# Reading a nanobody interface on an Aha1-like domain

The surface we are looking at has two parts. One is helical, with an exposed aspartate beside a patch of hydrophobic side chains. The other is a neighbouring strand, whose backbone offers hydrogen bonds to a loop lying alongside it. Both belong to our target, an Activator of Hsp90 ATPase homologue 1/2-like C-terminal domain-containing protein from Gammaproteobacteria, and a nanobody of 124 residues covers them.

Target sequence: MVSEQLSMFEGQSQNPAPTDKPSTIYLTKTVNASNQKVFDQWLMPVFIGEWMFGPKVQQEQVVSLENKVRKGGEFAFKVIRKGTEIEHSGEYIELDVPNKLVFSWSDSLHRSSKSRVTALFQEANNKTRLKIIIKLDPKLYNEKDSLKNQWSARCSALAAKFK

Starting nanobody: QVQLVESGGGMVQPGGSLRLSCAASGFTFSDYFMAWVRRAPGKGPEWVSTISGRPKNPYYADSVKGRFTISRDNAKNTLYLQMNSLKPEDTALYYCARINPTTYRPLKVPFDYWGQGTQVTVSS

Backbone model:
Amino acid sequence: MVSEQLSMFEGQSQNPAPTDKPSTIYLTKTVNASNQKVFDQWLMPVFIGEWMFGPKVQQEQVVSLENKVRKGGEFAFKVIRKGTEIEHSGEYIELDVPNKLVFSWSDSLHRSSKSRVTALFQEANNKTRLKIIIKLDPKLYNEKDSLKNQWSARCSALAAKFK
Amino acid sequence: QVQLVESGGGMVQPGGSLRLSCAASGFTFSDYFMAWVRRAPGKGPEWVSTISGRPKNPYYADSVKGRFTISRDNAKNTLYLQMNSLKPEDTALYYCARINPTTYRPLKVPFDYWGQGTQVTVSS
Repeated sequence: MVSEQLSMFEGQSQNPAPTDKPSTIYLTKTVNASNQKVFDQWLMPVFIGEWMFGPKVQQEQVVSLENKVRKGGEFAFKVIRKGTEIEHSGEYIELDVPNKLVFSWSDSLHRSSKSRVTALFQEANNKTRLKIIIKLDPKLYNEKDSLKNQWSARCSALAAKFK
Repeated sequence: QVQLVESGGGMVQPGGSLRLSCAASGFTFSDYFMAWVRRAPGKGPEWVSTISGRPKNPYYADSVKGRFTISRDNAKNTLYLQMNSLKPEDTALYYCARINPTTYRPLKVPFDYWGQGTQVTVSS
């Protein structure tokens, strides 16, 4: 009885939340550097400002970068994109230096949404295979292609630092 | 108190070599990225080289790559810059700097502490 009533209410919703739609982004990029050098690019805020938020990504201007790179440490990256201030923020969940980095990712345009990003750094033949895995918050399902394009541009900018 | 004291500057002819040193105190040296920054007469600061603490990974500006070698001795709390094949355009006051590990703003330099600098002059 209770489960049947719940099904009827869900079936009658005119704006169902898109909570169950799969939204995982996968990116791979080869970088001509050791995994420690590639990992260093995520550690220092000045490096993050060079590849993550540059004109090559979305014509963003860095306002301030705060980055506490430790388990439970928080980050806040403020940029201006086309005249609008956007804050990207999150928390470091796992650091296996220099092989793996896991963090949450939110922005001020989607404050209730929280995604999980995994970066894997596999060194072979004096190069690093960088894998980015983003489990998107279900509320961001309509943003998947845009977010994939942003992260692809970020990975390309990072790789371009090591020709 | 954080202190960074540079030494080893001097006058040298083009093509010559110098080795700069920076004695660090007042912090856990091996935990920090360290940099050399130079200021030529009438110019703003120019980044030269950076080295991470552990492992020791060096980074160089294009203008010095292949000629300069940054190194550090974490046991002696000392940063070094070996400068070879010096050119007149390398003439500058050279500073040892500690990189801010948590904060960056584009209108500020990314360094939280500087030394007093050591002069390098390359001329005939």

Every verdict on binding comes from scoring a predicted structure, so neither structures nor outcomes are measured. Numbering runs sequentially along each chain, without an antibody scheme.

On the helical side, the binder's F33 in CDR1 rests against target D40, M44 and F47, while its N57 and Y59 in CDR2 hydrogen-bond to that same aspartate. CDR3 follows the strand and also reaches the hydrophobic patch. We compare each trial with the best design so far, which we call the parent.

## Trial 1: N57Q and Y104I

We begin with N57Q in CDR2 and Y104I in CDR3, which score far below the parent. N57 lies against target K37 as it bonds to D40. Y104 covers target P45, V46, V62 and L65, and pairs its backbone with L65. The variant cannot be placed reliably, so we can only suspect that the longer amide or the lost ring spoils the fit.

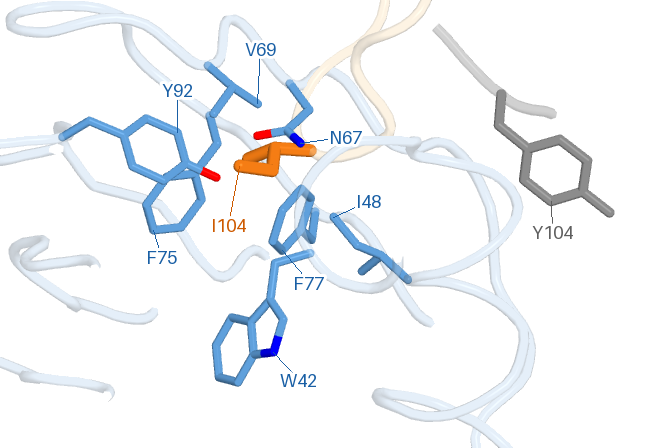
Y104I laid onto the parent's pose, with the old side chain gray, the new one orange, and target residues including W42, I48 and N67 blue. Only one of the repeated predictions is pictured each time, with dashes for its possible hydrogen bonds; the text counts only contacts that most of the models share.

## Trial 2: F33Y and P106Y

Tyrosines at binder positions 33 and 106 are predicted to be strongly deleterious. In the parent, F33 sits on the helical patch and P106, in CDR3, meets target V62. Both substitutions add bulk at the interface, but without a dependable model of the complex we cannot say whether either causes crowding.

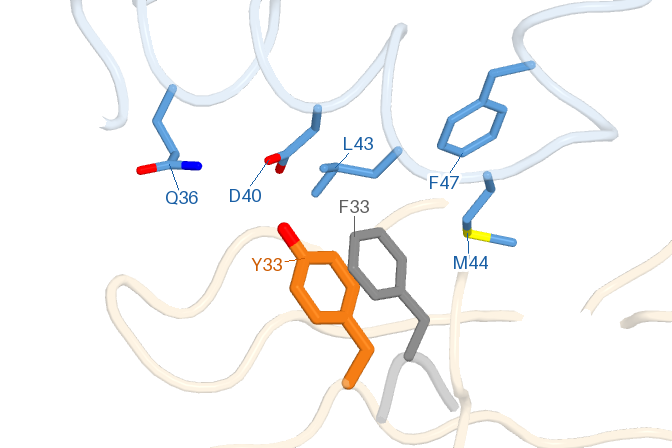
F33Y beside target Q36, D40, L43, M44 and F47.

## Trial 3: P55S and L107G

With P55S in CDR2 and L107G in CDR3, the modelled interaction gets stronger. The proline rests on target Q36, which the serine only grazes, and binder position 107 has no lasting contact before or after. The contacts do not explain the gain, though freer loop backbones might. We carry both substitutions forward.

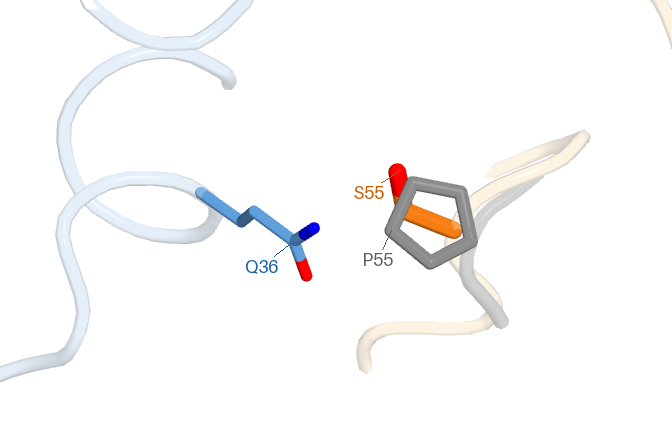
P55S next to target Q36.

## Trial 4: S52T and P106E

This pair, S52T in CDR2 and P106E in CDR3, scores below the new parent. Binder residue 52 skims target D40 either way. E106 trades the proline's contact with target V62 for packing and a backbone hydrogen bond with V63, possible because glutamate has the backbone NH that proline lacks. Meanwhile target D40 loses its hydrogen bond from binder N57 and its packing with binder Y59, which may outweigh the new bond.

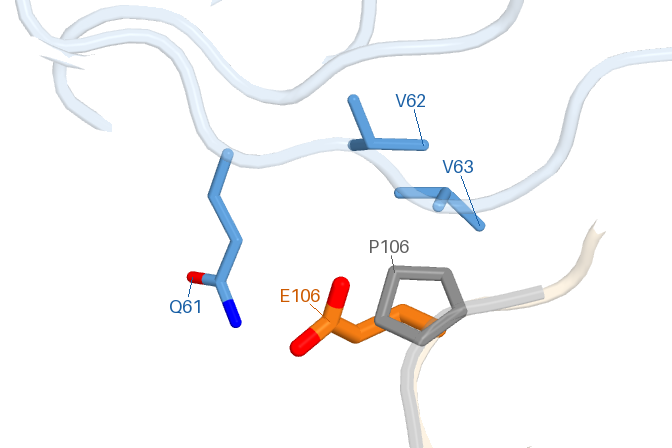
P106E along target Q61, V62 and V63.

## Trial 5: F33Y and R105K

Pair F33Y with R105K in CDR3, and the modelled interaction gets much weaker. In this parent, F33 touches target D40, L43, M44 and F47. Tyrosine gains a hydrogen bond to D40 but keeps only the packing on M44. K105 still lies against target S64, yet lacks the arginine's salt bridge to E66.

Elsewhere, binder S55 settles onto target Q36, while binder Y59 and P110 lose their packing on target D40 and V46, respectively. Two conservative-looking substitutions can rearrange a good deal.

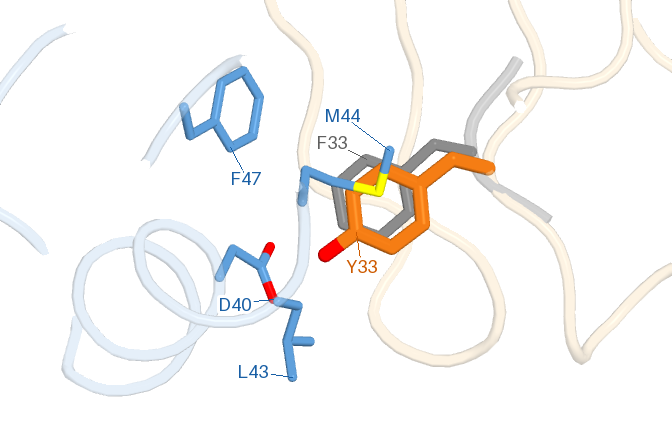
F33Y among target D40, L43, M44 and F47.

## Trial 6: F33G and Y104F

The combination of F33G and Y104F scores far below the parent, and no trustworthy pose emerges. Glycine removes the whole ring from the helical patch, whereas phenylalanine removes just a hydroxyl from the ring over target P45 and V46. The first looks more drastic, but this trial cannot separate them.

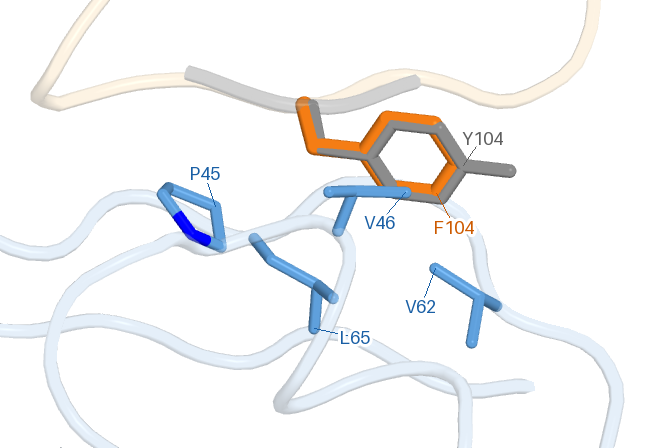
Y104F with target P45, V46, V62 and L65.

## Trial 7: I99M

On its own, I99M in CDR3 is predicted to be beneficial. Both side chains lie against target M44, so the partner is unchanged. Methionine is longer, unbranched and more flexible, and plausibly moulds itself better to this hydrophobic surface. M99 joins the parent.

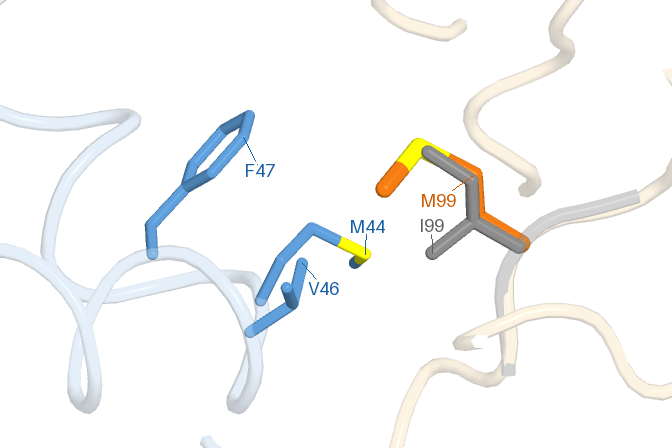
I99M near target M44, V46 and F47.

## Trial 8: P58G and P101L

Replacing two prolines, with P58G in CDR2 and P101L in CDR3, weakens the modelled interaction. Binder position 58 only brushes target K37 in either form. P101 lightly touches target L43, M44, P45 and N67, whereas leucine settles on M44. That firmer contact may not repay the loss of loop rigidity.

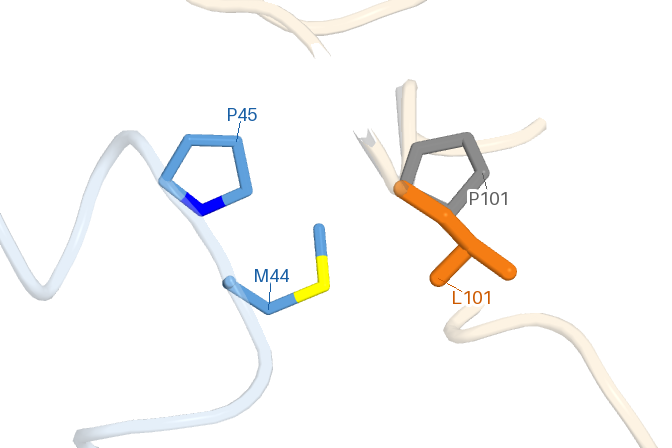
P101L beside target M44 and P45.

## Trial 9: Y104M and P110W

Two CDR3 substitutions, Y104M and P110W, are predicted to be highly deleterious. M104 keeps the tyrosine's contacts with target P45, V46 and L65, including the backbone bond, and W110 meets target V46 as the proline does. Binder R105 even gains a salt bridge to target E66. The contacts leave this drop unexplained; perhaps the new shapes fit the same partners poorly.

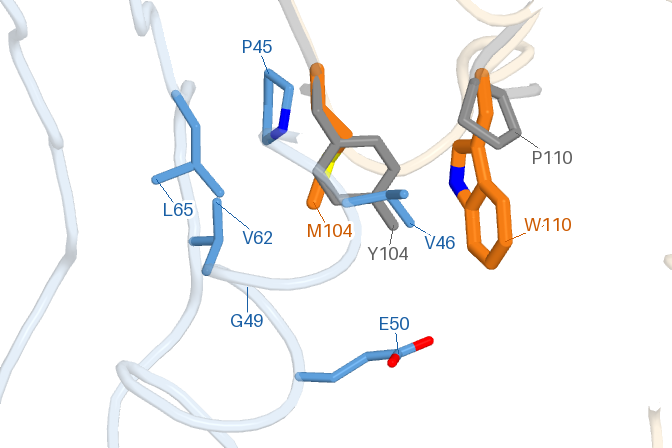
Y104M and P110W with target P45, V46, G49, E50, V62 and L65.

## Trial 10: P106S and K108E

Staying in CDR3, P106S with K108E scores above the parent. Serine exchanges the proline's contact with target V62 for packing and a backbone hydrogen bond with V63. Binder R105 gains its salt bridge to target E66, although binder Y104 loses its packing on target L65. Binder position 108 reverses charge with no stable contact in either form.

Glutamate makes the same backbone bond in trial 4, so that bond is no guarantee. A small, uncharged side chain may suit the strand better, or K108E may contribute. We keep both.

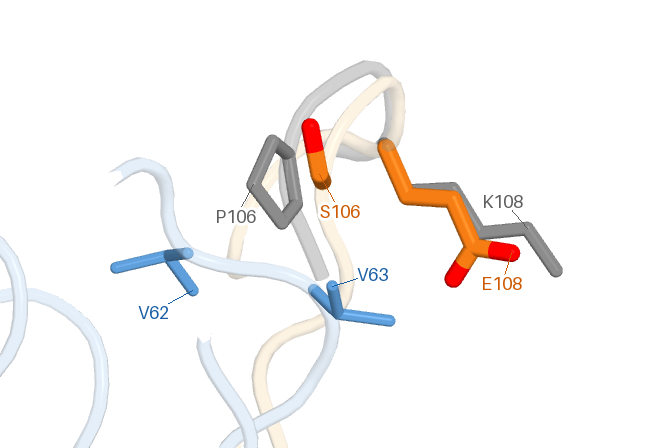
P106S and K108E, shown with target V62 and V63.

## Trial 11: Y59R and R105T

With Y59R in CDR2 and R105T in CDR3, the modelled interaction becomes far weaker. The parent's Y59 hydrogen-bonds to target D40, and its R105 lies along target S64 to pair with E66. Threonine cannot form that salt bridge, and arginine need not reach the aspartate as tyrosine does. This is inference, since the variant's placement is uncertain.

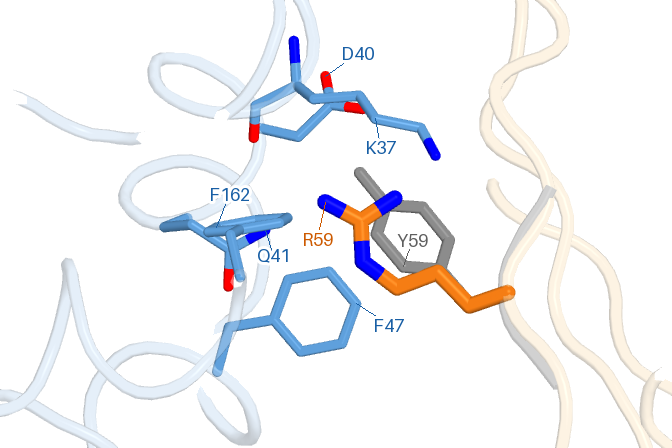
Y59R laid onto the parent's pose, near target K37, D40, Q41, F47 and F162.

## Trial 12: N57P and S106P

Introducing prolines through N57P and S106P gives a variant that scores far below the parent. P57 touches target Q36 and K37 but loses the asparagine's hydrogen bond to D40. P106 returns to target V62 and gives up the backbone bond to V63, while binder Y104 loses its contact with V62. Removing a hydrogen-bond donor from each half of the interface is a likely cost.

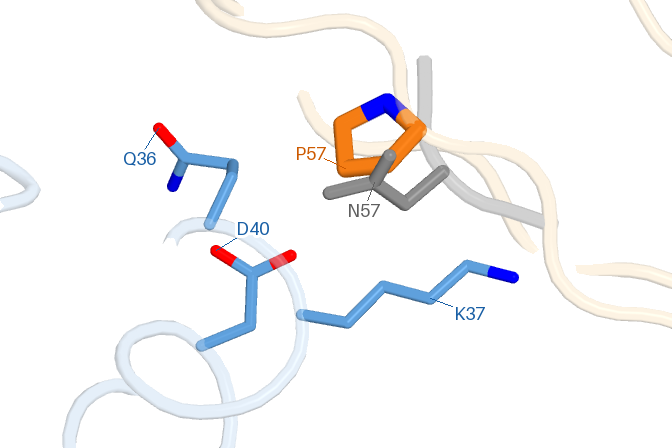
N57P beside target Q36, K37 and D40.

## Trial 13: Y59I and T102Y

Together, Y59I in CDR2 and T102Y in CDR3 are predicted to be deleterious. Isoleucine drops the hydrogen bond to target D40 and merely grazes F47. Y102 preserves the threonine's backbone bond to target N67 and adds contact with K68, while binder M99 gains contact with target F47. The extra packing apparently fails to replace the lost polar bond.

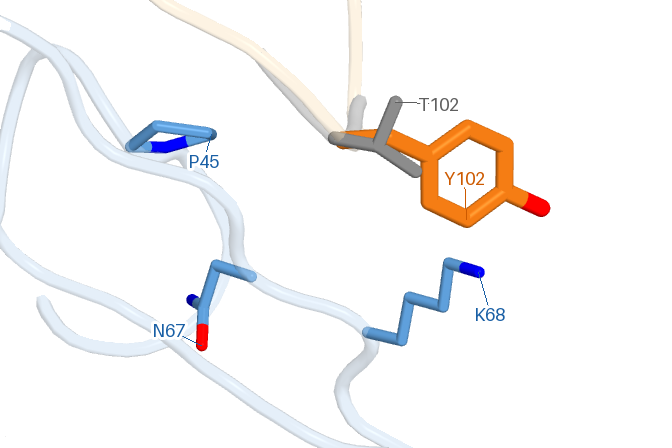
T102Y with target P45, N67 and K68.

## Trial 14: N57L and N100V

When N57L and N100V make two asparagines hydrophobic, the modelled interaction weakens sharply. Leucine still lies against target K37, but its side chain cannot hydrogen-bond to D40. Binder position 100, in CDR3, stays at the fringe of target M44 and P45, and binder Y104 regains packing on target L65. Suspicion falls on the missing bond, although N100V could also disturb its loop.

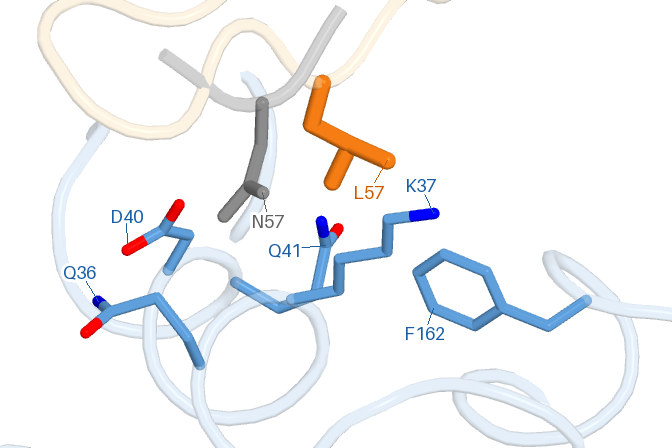
N57L among target Q36, K37, D40, Q41 and F162.

## Trial 15: F33R

The single substitution F33R scores far below the parent and yields no convincing complex. A ring that spans target D40, L43, M44 and F47 becomes a flexible, charged chain. You might expect the aspartate to welcome arginine, but the result suggests that the hydrophobic neighbours matter more here.

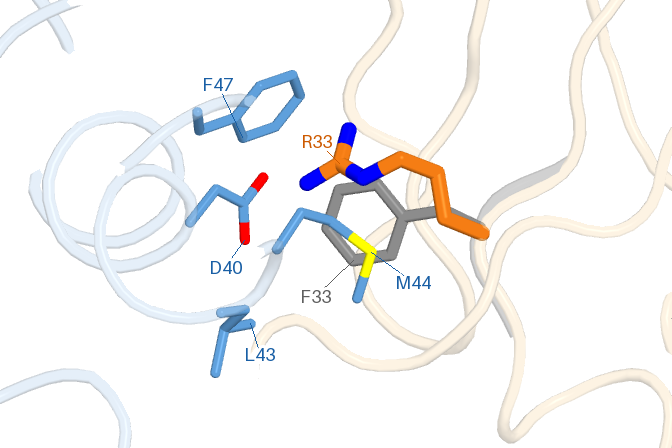
F33R laid onto the parent's pose, with target D40, L43, M44 and F47.

## Trial 16: T102Q and S106L

In CDR3, T102Q with S106L is predicted to be deleterious. The backbone bonds to target N67 and V63 both survive. Q102 adds contact with target K68, while L106 leans on target Q61 instead of V63. With the backbone pairing intact, we may infer that larger side chains fit less well at one or both positions.

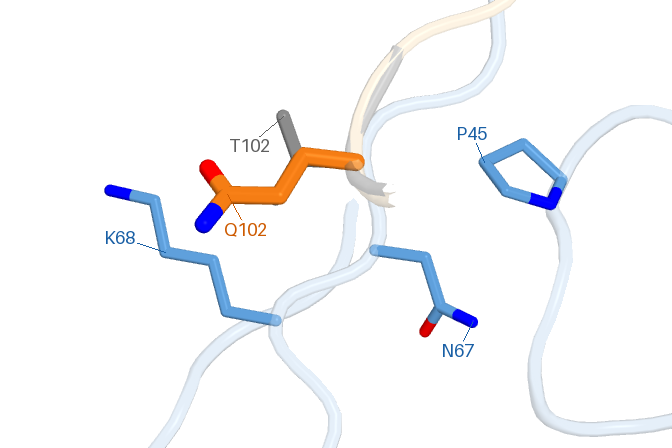
T102Q near target P45, N67 and K68.

## Trial 17: S55H and M99W

Combining S55H in CDR2 with M99W in CDR3 makes the modelled interaction much weaker. In this parent, S55 both touches and hydrogen-bonds to target Q36, and M99 rests on target M44. Rigid rings may be too bulky at either site, but we have no reliable pose in which to check.

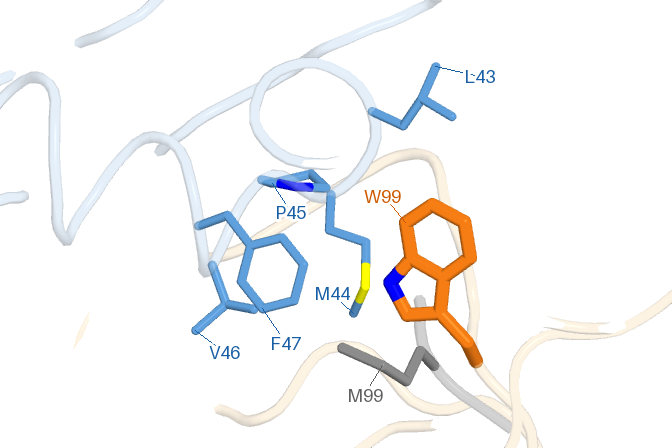
M99W beside target L43, M44, P45, V46 and F47.

## The design with P55S, I99M, P106S, L107G and K108E

The best design overall is the variant from trial 10. It scores far above the start, and its interface is predicted with confidence.

Final nanobody: QVQLVESGGGMVQPGGSLRLSCAASGFTFSDYFMAWVRRAPGKGPEWVSTISGRSKNPYYADSVKGRFTISRDNAKNTLYLQMNSLKPEDTALYYCARMNPTTYRSGEVPFDYWGQGTQVTVSS

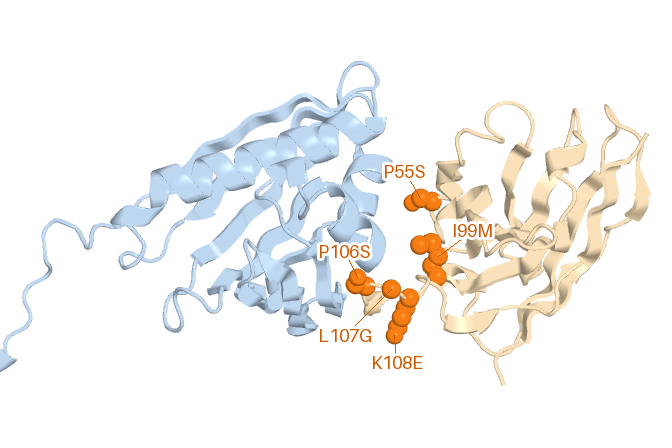
The whole final complex, with the target pale blue, the binder pale orange, and side chains that differ from the start as orange spheres.

## What this target wants from a binder

On the helical side, the predictions favor phenylalanine at binder position 33 and a flexible methionine at 99, both against target M44. These are the preferences supported by single substitutions. The predictions also favor hydrogen-bond donors for target D40, supplied by binder N57 and Y59, and a small serine at binder position 55 beside target Q36.

Along the strand, they favor backbone pairing from binder positions 102, 104 and 106 to target N67, L65 and V63. The preferred binder side chains are compact at 102 and 106, tyrosine at 104 to cover target P45 and V46, and arginine at 105 to meet target E66. These readings, like those for CDR2, rest on paired substitutions and are less certain.

What should we avoid? The predictions argue against a charge or an added hydroxyl at binder position 33, against giving up hydrogen bonds to target D40, and against adding bulk merely to touch more of the surface.